# Antibody substitutions at an interface with NEQ431

The target was UPF0215 protein NEQ431 from Nanoarchaeum equitans: MKKFARFIGIDDGYFVRNVHKKTKLIGAITKHTILDGVLSREITIDGDDVSEKIIDMIKNSNHYYQIRGIILYGITFAGFNIADVELIYKNLGLPIIIVMERPPKDIFYKAIEKYKPNGIELIKKAGPIYKTKTPFGYTYYQVYGIDKDTASNIINNLAIVSKIPEPARVAHMIARGVTKGDSSKPRAGGDSNPGPAG

The starting antibody Fv was: VH: QVQLQESGPGLVKPSETLSLTCTVSGRYITDYYVHWVRQAPGKGLEWLGYIYYLGDTWYNTPFTSRLTISVDTSKNQFSLKLSSVTAADTAVYYCARDEETKVTGISWIFEGYFDWWGQGTLVTVSS VL: EIVLTQSPDFQSVTPKEKVTITCRASQSIGSHIHWYQQKPDQSPKLLIKYASESFSGIPSRFSGSGSGTDFTLTINSLEAEDAATYYCQQAYSWPYTFGQGTKLEIK

This is the structural model for those sequences.
Amino acid sequence: MKKFARFIGIDDGYFVRNVHKKTKLIGAITKHTILDGVLSREITIDGDDVSEKIIDMIKNSNHYYQIRGIILYGITFAGFNIADVELIYKNLGLPIIIVMERPPKDIFYKAIEKYKPNGIELIKKAGPIYKTKTPFGYTYYQVYGIDKDTASNIINNLAIVSKIPEPARVAHMIARGVTKGDSSKPRAGGDSNPGPAG
Amino acid sequence: QVQLQESGPGLVKPSETLSLTCTVSGRYITDYYVHWVRQAPGKGLEWLGYIYYLGDTWYNTPFTSRLTISVDTSKNQFSLKLSSVTAADTAVYYCARDEETKVTGISWIFEGYFDWWGQGTLVTVSS
Amino acid sequence: EIVLTQSPDFQSVTPKEKVTITCRASQSIGSHIHWYQQKPDQSPKLLIKYASESFSGIPSRFSGSGSGTDFTLTINSLEAEDAATYYCQQAYSWPYTFGQGTKLEIK
């Protein structure tokens, strides 16, 4: 990977169901591992707008033509707002890497079937889950518009303080910081729950 | 400091309804998934089901026809009702917190481990 | 339903010895296994989460390992206070299930 390649990491912020209707969506743009820009939008809790918000946020940024890839911190945002990697790829022409710290539970898929059944096809579009060894343990990932070995190299080049690549790790920290007021600790009780769709 | 406290009658007659309350103190109830777990005397732990503060529930298969778990957010209370009890329902009943964090994007809904447990309450089913 | 089978059911152990407790899952569950200690007349206490991650405040003599279907809890130098029943638990799939328990007793 070239030293000057830019990636955007994407994550959502803290929310409480039935209190908040929306939360933040954060894009952290890094030049290699150095933070170079931050983008934000709002997304609907358990809604269907995250893909359009990702597209809009990136396409209308000053960094669009310099970004070489999108790193999603998981495929779900603000509960059951599920990214459509095919739609995002078609509109932006950018490869997508979805990163996870752990393989998904059966309970996750059961929850999608129960609370967001139209999201099953979006989950299927993201393809199989691969793993790659980093100095911090195994990182699990899916790819769209890029081969798994290239994605593995990108992950390893950008994972410098944890097994989560810097763009996604920084997006997570910013999203929690701006919505919960402190990026370093969960709310007492650790209680950001996606809950049932109403 | 979070505390979970079970309460209810210690003795219930066969065929009647066992009714228990779990009171949450020190924290806002809207931040929890609460589970009920029981342990028959000298036996292992058995998961009964969970409730999210908005009333969404899942019951373990053997109990789907007899079990009702509910929440009263104004009282910071979760409740368990088990109908048509028999001696086999004699157990210590626990409420427990299932912590949720966004550790991974796919699995962030539920951590799946119980970091806080109530003290438990023994319910005996006897004539 | 995922069945968790612990071994042994019971073990009498001398202080300072290394103790190994196993938990076998009826299907692959990745690393989604958790370990609890329960002393007589007490609520269970979380020791290890996600197969190998020590919970906050747990003595370093407790460790966990494994993935897939075979998991191990290890106590590297048993203390008298470790006499208890130990349970593994999965939350990979509903219903959540526990192993049958392993009772440790001090000689």

The site included the target's Met100–Phe108 stretch, helical Lys114 and Tyr115, and residues between Asp11 and Asn18. Numbering is sequential along each chain; antibody residues are marked heavy or light, and all others are the target's.

All structures and binding outcomes here were predicted by computer, not measured. Each mutant was made from and compared with the template, the best design up to that point.

## 1. Heavy arginine 27 to isoleucine

Heavy Arg27, in CDR-H1, had no lasting contact with the target. The substitution was predicted to be tolerated, without benefit, and the template stayed. Isoleucine found no partner either, which probably explains the indifference.

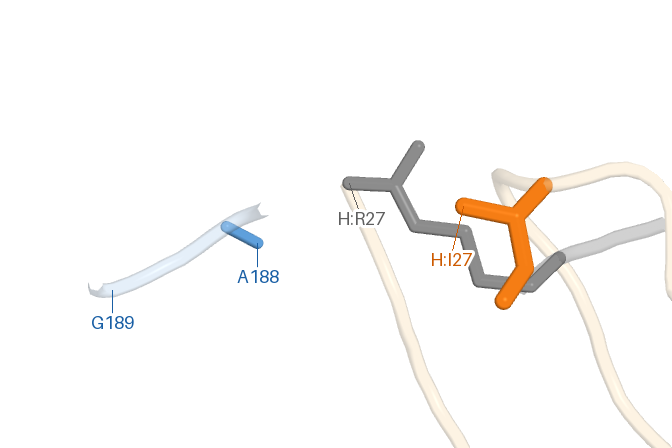
Heavy arginine 27 (gray) to isoleucine (orange), with target Ala188 and Gly189 (blue). These views use one predicted model apiece and draw its polar contacts as dashes; only those that persist from model to model count as bonds in the text.

## 2. Heavy leucine 54 to threonine

Heavy Leu54, in CDR-H2, rested against Asn18. Computed binding went up sharply, and this mutant became the template.

Threonine only grazed Arg17 and Asn18, but the antibody shifted: heavy Thr30 hydrogen-bonded to Tyr14, heavy Asp31 paired with Lys180, and heavy Tyr53 met Val16. A smaller, polar side chain may have let its neighbours settle against this target loop.

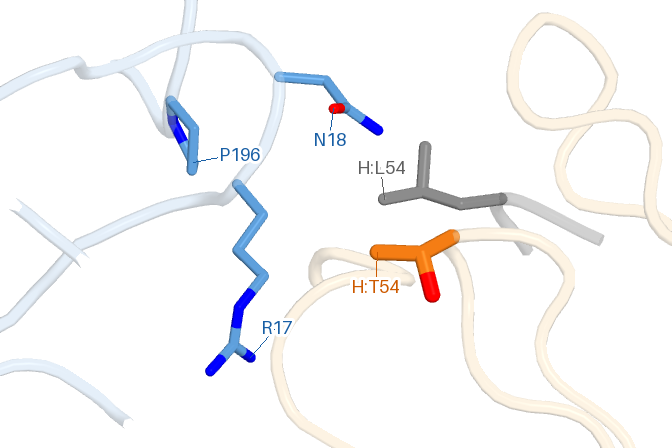
Heavy leucine 54 to threonine, with target Arg17 and Asn18.

## 3. Heavy glycine 105 to aspartate

Heavy Gly105, in CDR-H3, brushed Tyr73, Gly74 and Thr76. The modelled interaction got weaker, so glycine was kept. Aspartate reached Tyr14 and formed a salt bridge with Lys180, but heavy Thr30 lost its contacts and heavy Glu99 parted from Lys185. Accommodating a side chain apparently cost more than it returned.

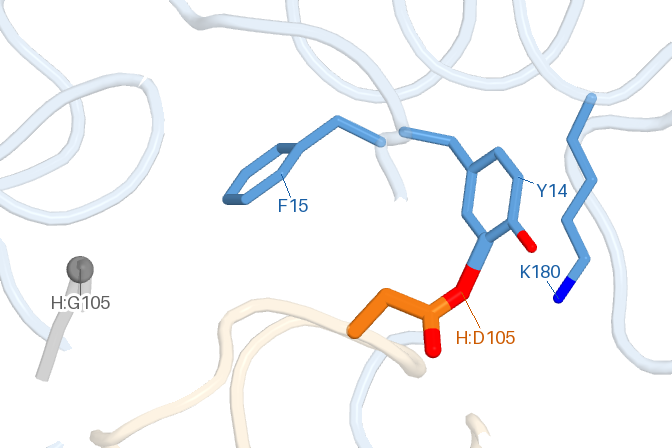
Heavy glycine 105 to aspartate, superposed in the new pose, with target Tyr14 and Lys180.

## 4. Heavy phenylalanine 110 to lysine

The backbone of heavy Phe110, in CDR-H3, hydrogen-bonded to Lys105. Lysine was predicted to be severely damaging and was dropped. The antibody could not be placed reliably, so repulsion from Lys105 was only a possible explanation.

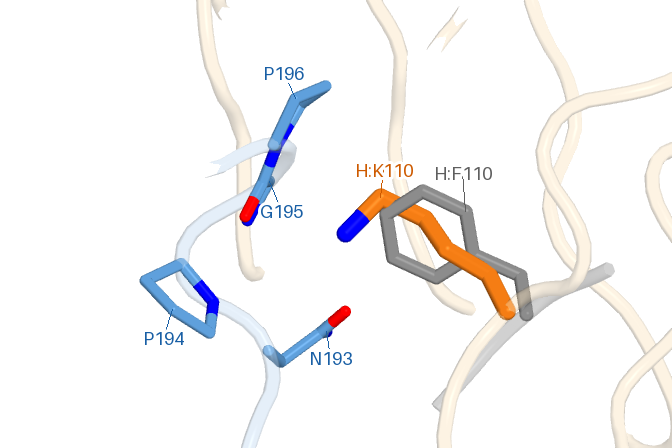
Heavy phenylalanine 110 to lysine, superposed in the new pose, with target Asn193 through Pro196.

## 5. Light histidine 32 to phenylalanine

Light His32, in CDR-L1, hydrogen-bonded to the Pro103 backbone and leaned on Lys105. The modelled interface improved, and the substitution was carried forward. Phenylalanine gave up the hydrogen bond but stayed against Lys105, suggesting that a nonpolar ring better suited that lysine's hydrocarbon stem.

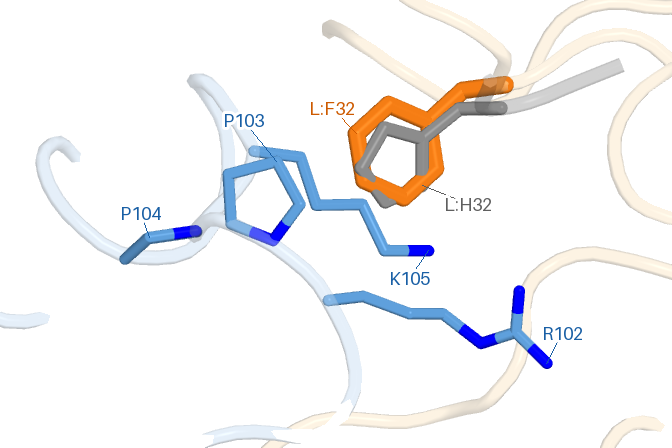
Light histidine 32 to phenylalanine, with target Arg102 through Lys105.

## 6. Heavy isoleucine 106 to tyrosine, light alanine 91 to methionine

Heavy Ile106 lightly touched Thr76, while light Ala91, in CDR-L3, made a backbone hydrogen bond to Lys105. Computed binding went down steeply, leaving the template unchanged.

Methionine kept that bond. Tyrosine lodged among Ile75, Met100, Pro104 and Phe108 and hydrogen-bonded to Gln142, but heavy Asp31 and heavy Tyr53 lost contacts. The added bulk of either substitution may have displaced the antibody.

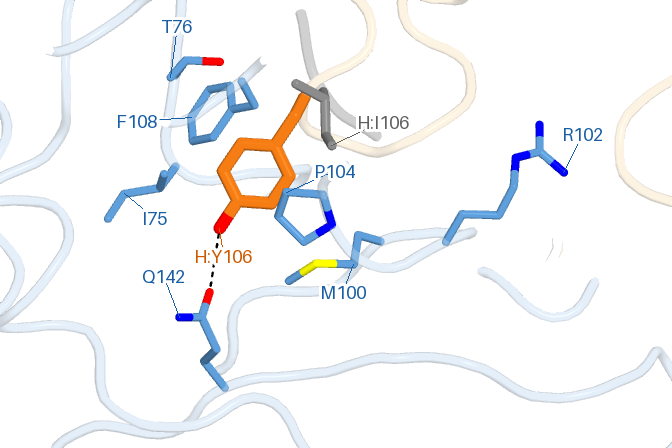
Heavy isoleucine 106 to tyrosine, with target Ile75, Met100, Pro104, Phe108 and Gln142.

## 7. Heavy phenylalanine 110 to asparagine, heavy glutamate 111 to tryptophan

Both original residues held Lys105 through their backbones, and heavy Phe110 also lay against Ile107. The pair was predicted to destabilize the complex greatly and was rejected. No dependable arrangement emerged; perhaps these side chains had helped shape the loop that presented those backbone groups.

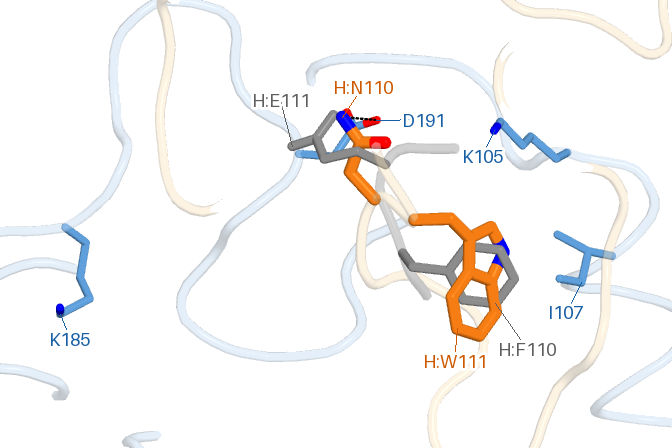
Heavy phenylalanine 110 to asparagine and heavy glutamate 111 to tryptophan, with target Lys105 and Ile107.

## 8. Heavy lysine 102 to tyrosine, heavy phenylalanine 110 to leucine, light alanine 91 to tyrosine

Heavy Lys102, in CDR-H3, formed salt bridges with Asp11 and Asp12. Heavy Phe110 touched Ile107 and, like light Ala91, bonded to Lys105 through its backbone. The modelled interface deteriorated badly, and the template stood.

The backbone bonds survived, and heavy Tyr102 reached His172, Arg176 and Arg187. However, the lysine's salt bridges disappeared and leucine missed Ile107. No single substitution could be blamed.

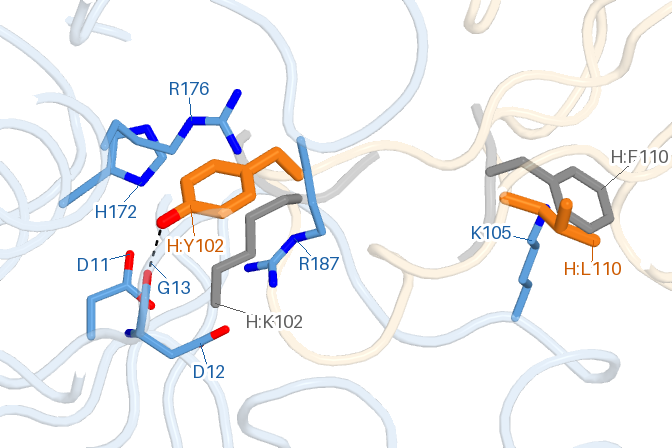
Heavy lysine 102 to tyrosine and heavy phenylalanine 110 to leucine, with target Asp11, Asp12, Lys105 and His172.

## 9. Heavy arginine 27 to tyrosine, heavy tryptophan 58 to aspartate, light alanine 91 to serine

Heavy Arg27 skimmed Pro186 and Arg187, heavy Trp58 in CDR-H2 had no consistent partner, and light Ala91 bonded to Lys105. The modelled interaction got stronger, and all three substitutions entered the template.

Tyrosine brushed the target's C-terminal tail, aspartate made no steady contact, and serine preserved the backbone bond. These contacts did not explain the gain.

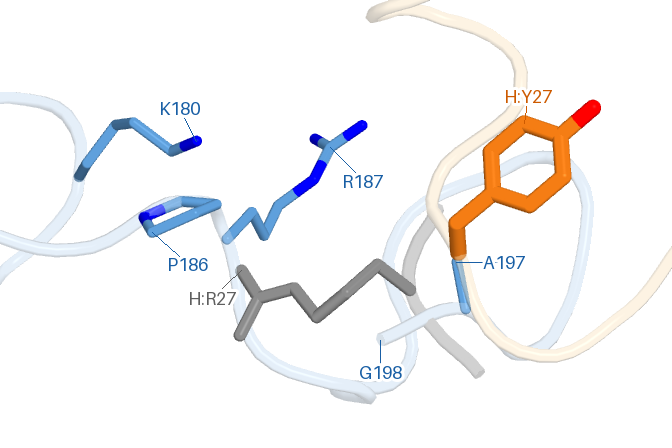
Heavy arginine 27 to tyrosine, with target Pro186, Arg187, Ala197 and Gly198.

## 10. Heavy lysine 102 to valine

In this template, heavy Lys102 only grazed Tyr14, Phe15, His172 and Arg176. Computed binding hardly moved, and lysine remained. Valine met Lys185, and contacts gained elsewhere seemingly offset those lost as the antibody shifted.

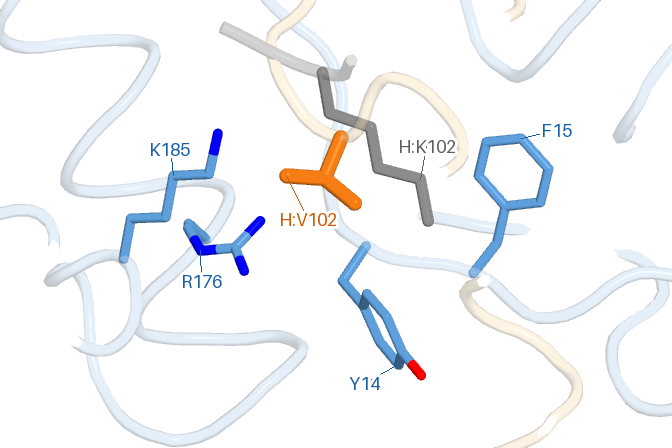
Heavy lysine 102 to valine, with target Tyr14, Phe15, Arg176 and Lys185.

## 11. Heavy valine 103 to arginine, light tyrosine 92 to lysine

The heavy Val103 backbone, in CDR-H3, hydrogen-bonded to Tyr73. Light Tyr92 lay across Lys105 and Asp106, pairing backbones with Asp106 and Ile107. The combination was predicted to be highly damaging and was discarded. Its geometry was too uncertain to interpret, though added positive charge plausibly suited this lysine- and arginine-rich site poorly.

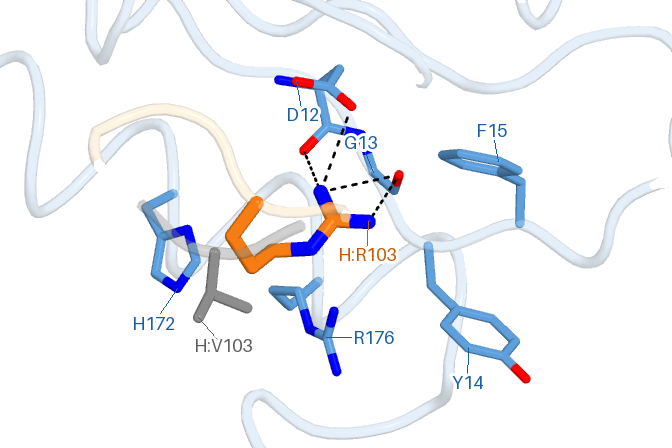
Heavy valine 103 to arginine, superposed in the new pose, with target Tyr14, His172 and Arg176.

## 12. Heavy valine 103 to aspartate, heavy isoleucine 106 to serine

Heavy Val103 bonded to Tyr73, and heavy Ile106 now nestled against Met100, Pro104 and Phe108. The pair was predicted to be slightly advantageous and joined the template.

Aspartate touched His172 and formed a salt bridge with Arg176, while serine barely reached Thr76 and Phe108. Charge pairing may have outweighed the lost hydrophobic packing, although neither substitution was tested alone.

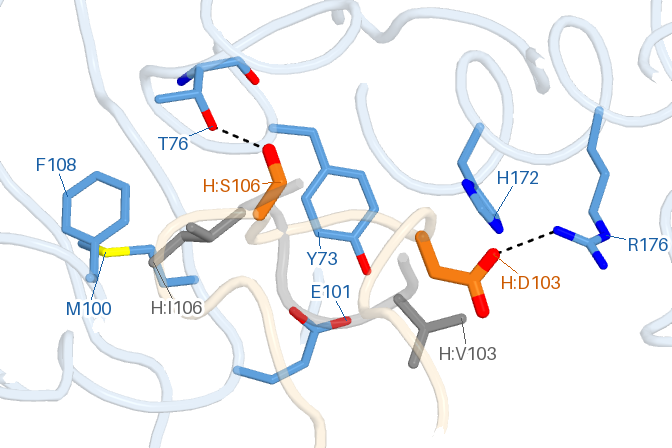
Heavy valine 103 to aspartate and heavy isoleucine 106 to serine, with target Tyr73, Phe108, His172 and Arg176.

## 13. Heavy aspartate 103 to arginine, heavy serine 107 to valine, light tyrosine 92 to alanine

Heavy Asp103 engaged His172 and Arg176, heavy Ser107 touched Pro104 and Phe108, and light Tyr92 held Lys105 through Ile107. The modelled interaction became much weaker, and nothing was carried forward.

Arginine paired with Glu101 but sat near positively charged Arg102. Valine moved to Phe15 and Arg17, and alanine retained only faint contacts. Both the charge reversal and the missing ring could have contributed.

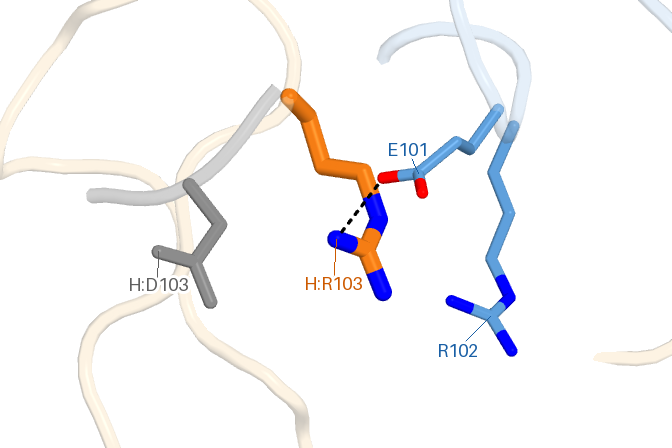
Heavy aspartate 103 to arginine, superposed in the new pose, with target Glu101 and Arg102.

## 14. Heavy tyrosine 52 to glutamate, heavy glycine 112 to glutamate

Heavy Tyr52, in CDR-H2, hydrogen-bonded to Arg17, and heavy Gly112, in CDR-H3, just reached Lys105. Computed binding fell heavily, so the template was retained.

The glutamates formed salt bridges with those same partners, but heavy Glu100 lost its own bridge to Arg17, and hydrogen bonds to Tyr14 and Tyr115 disappeared. The new pairings probably disrupted a better arrangement.

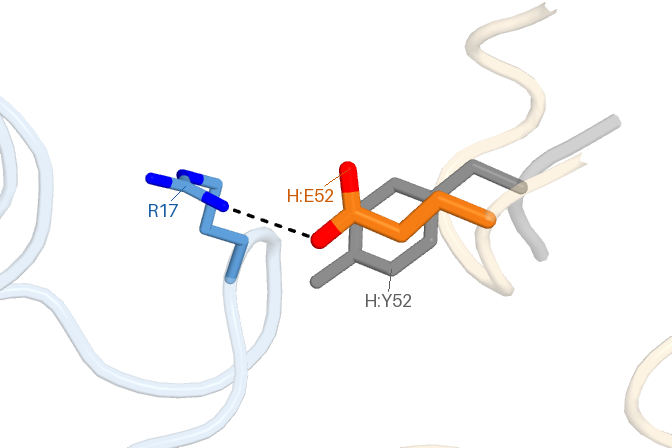
Heavy tyrosine 52 to glutamate, with target Arg17.

## What the predictions favored

Mutant 12 was best overall, with predicted binding far above that of the start: VH: QVQLQESGPGLVKPSETLSLTCTVSGYYITDYYVHWVRQAPGKGLEWLGYIYYTGDTDYNTPFTSRLTISVDTSKNQFSLKLSSVTAADTAVYYCARDEETKDTGSSWIFEGYFDWWGQGTLVTVSS VL: EIVLTQSPDFQSVTPKEKVTITCRASQSIGSFIHWYQQKPDQSPKLLIKYASESFSGIPSRFSGSGSGTDFTLTINSLEAEDAATYYCQQSYSWPYTFGQGTKLEIK

It carried heavy Tyr27, Thr54, Asp58, Asp103 and Ser106, with light Phe32 and Ser91.

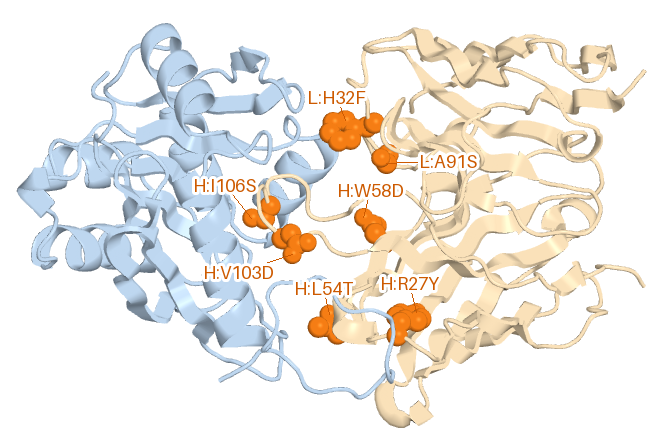
The final complex, with the target pale blue, the antibody pale orange and substituted side chains as orange spheres.

Around target Arg102–Ile107, the predictions favored aromatic packing from heavy Phe110 and light Phe32, Tyr50, Tyr92, Trp94 and Tyr96, together with backbone hydrogen bonds to Lys105. Beside the Tyr14–Asn18 loop, they preferred small, polar threonine to leucine at heavy 54, with heavy Tyr52 and Tyr53 holding Arg17. Acidic side chains met the surrounding positive charges: heavy Asp31 with Lys180, heavy Asp56 with Lys114, heavy Asp103 with Arg176, and light Glu53 with Arg102.

The predictions disfavored every mutant that replaced heavy Phe110 or light Tyr92, put arginine at heavy 103, placed a bulky residue at light 91, or exchanged heavy Gly105 or Gly112 for an acid, though most of that evidence came from combined substitutions. New salt bridges were not enough when established contacts were lost elsewhere.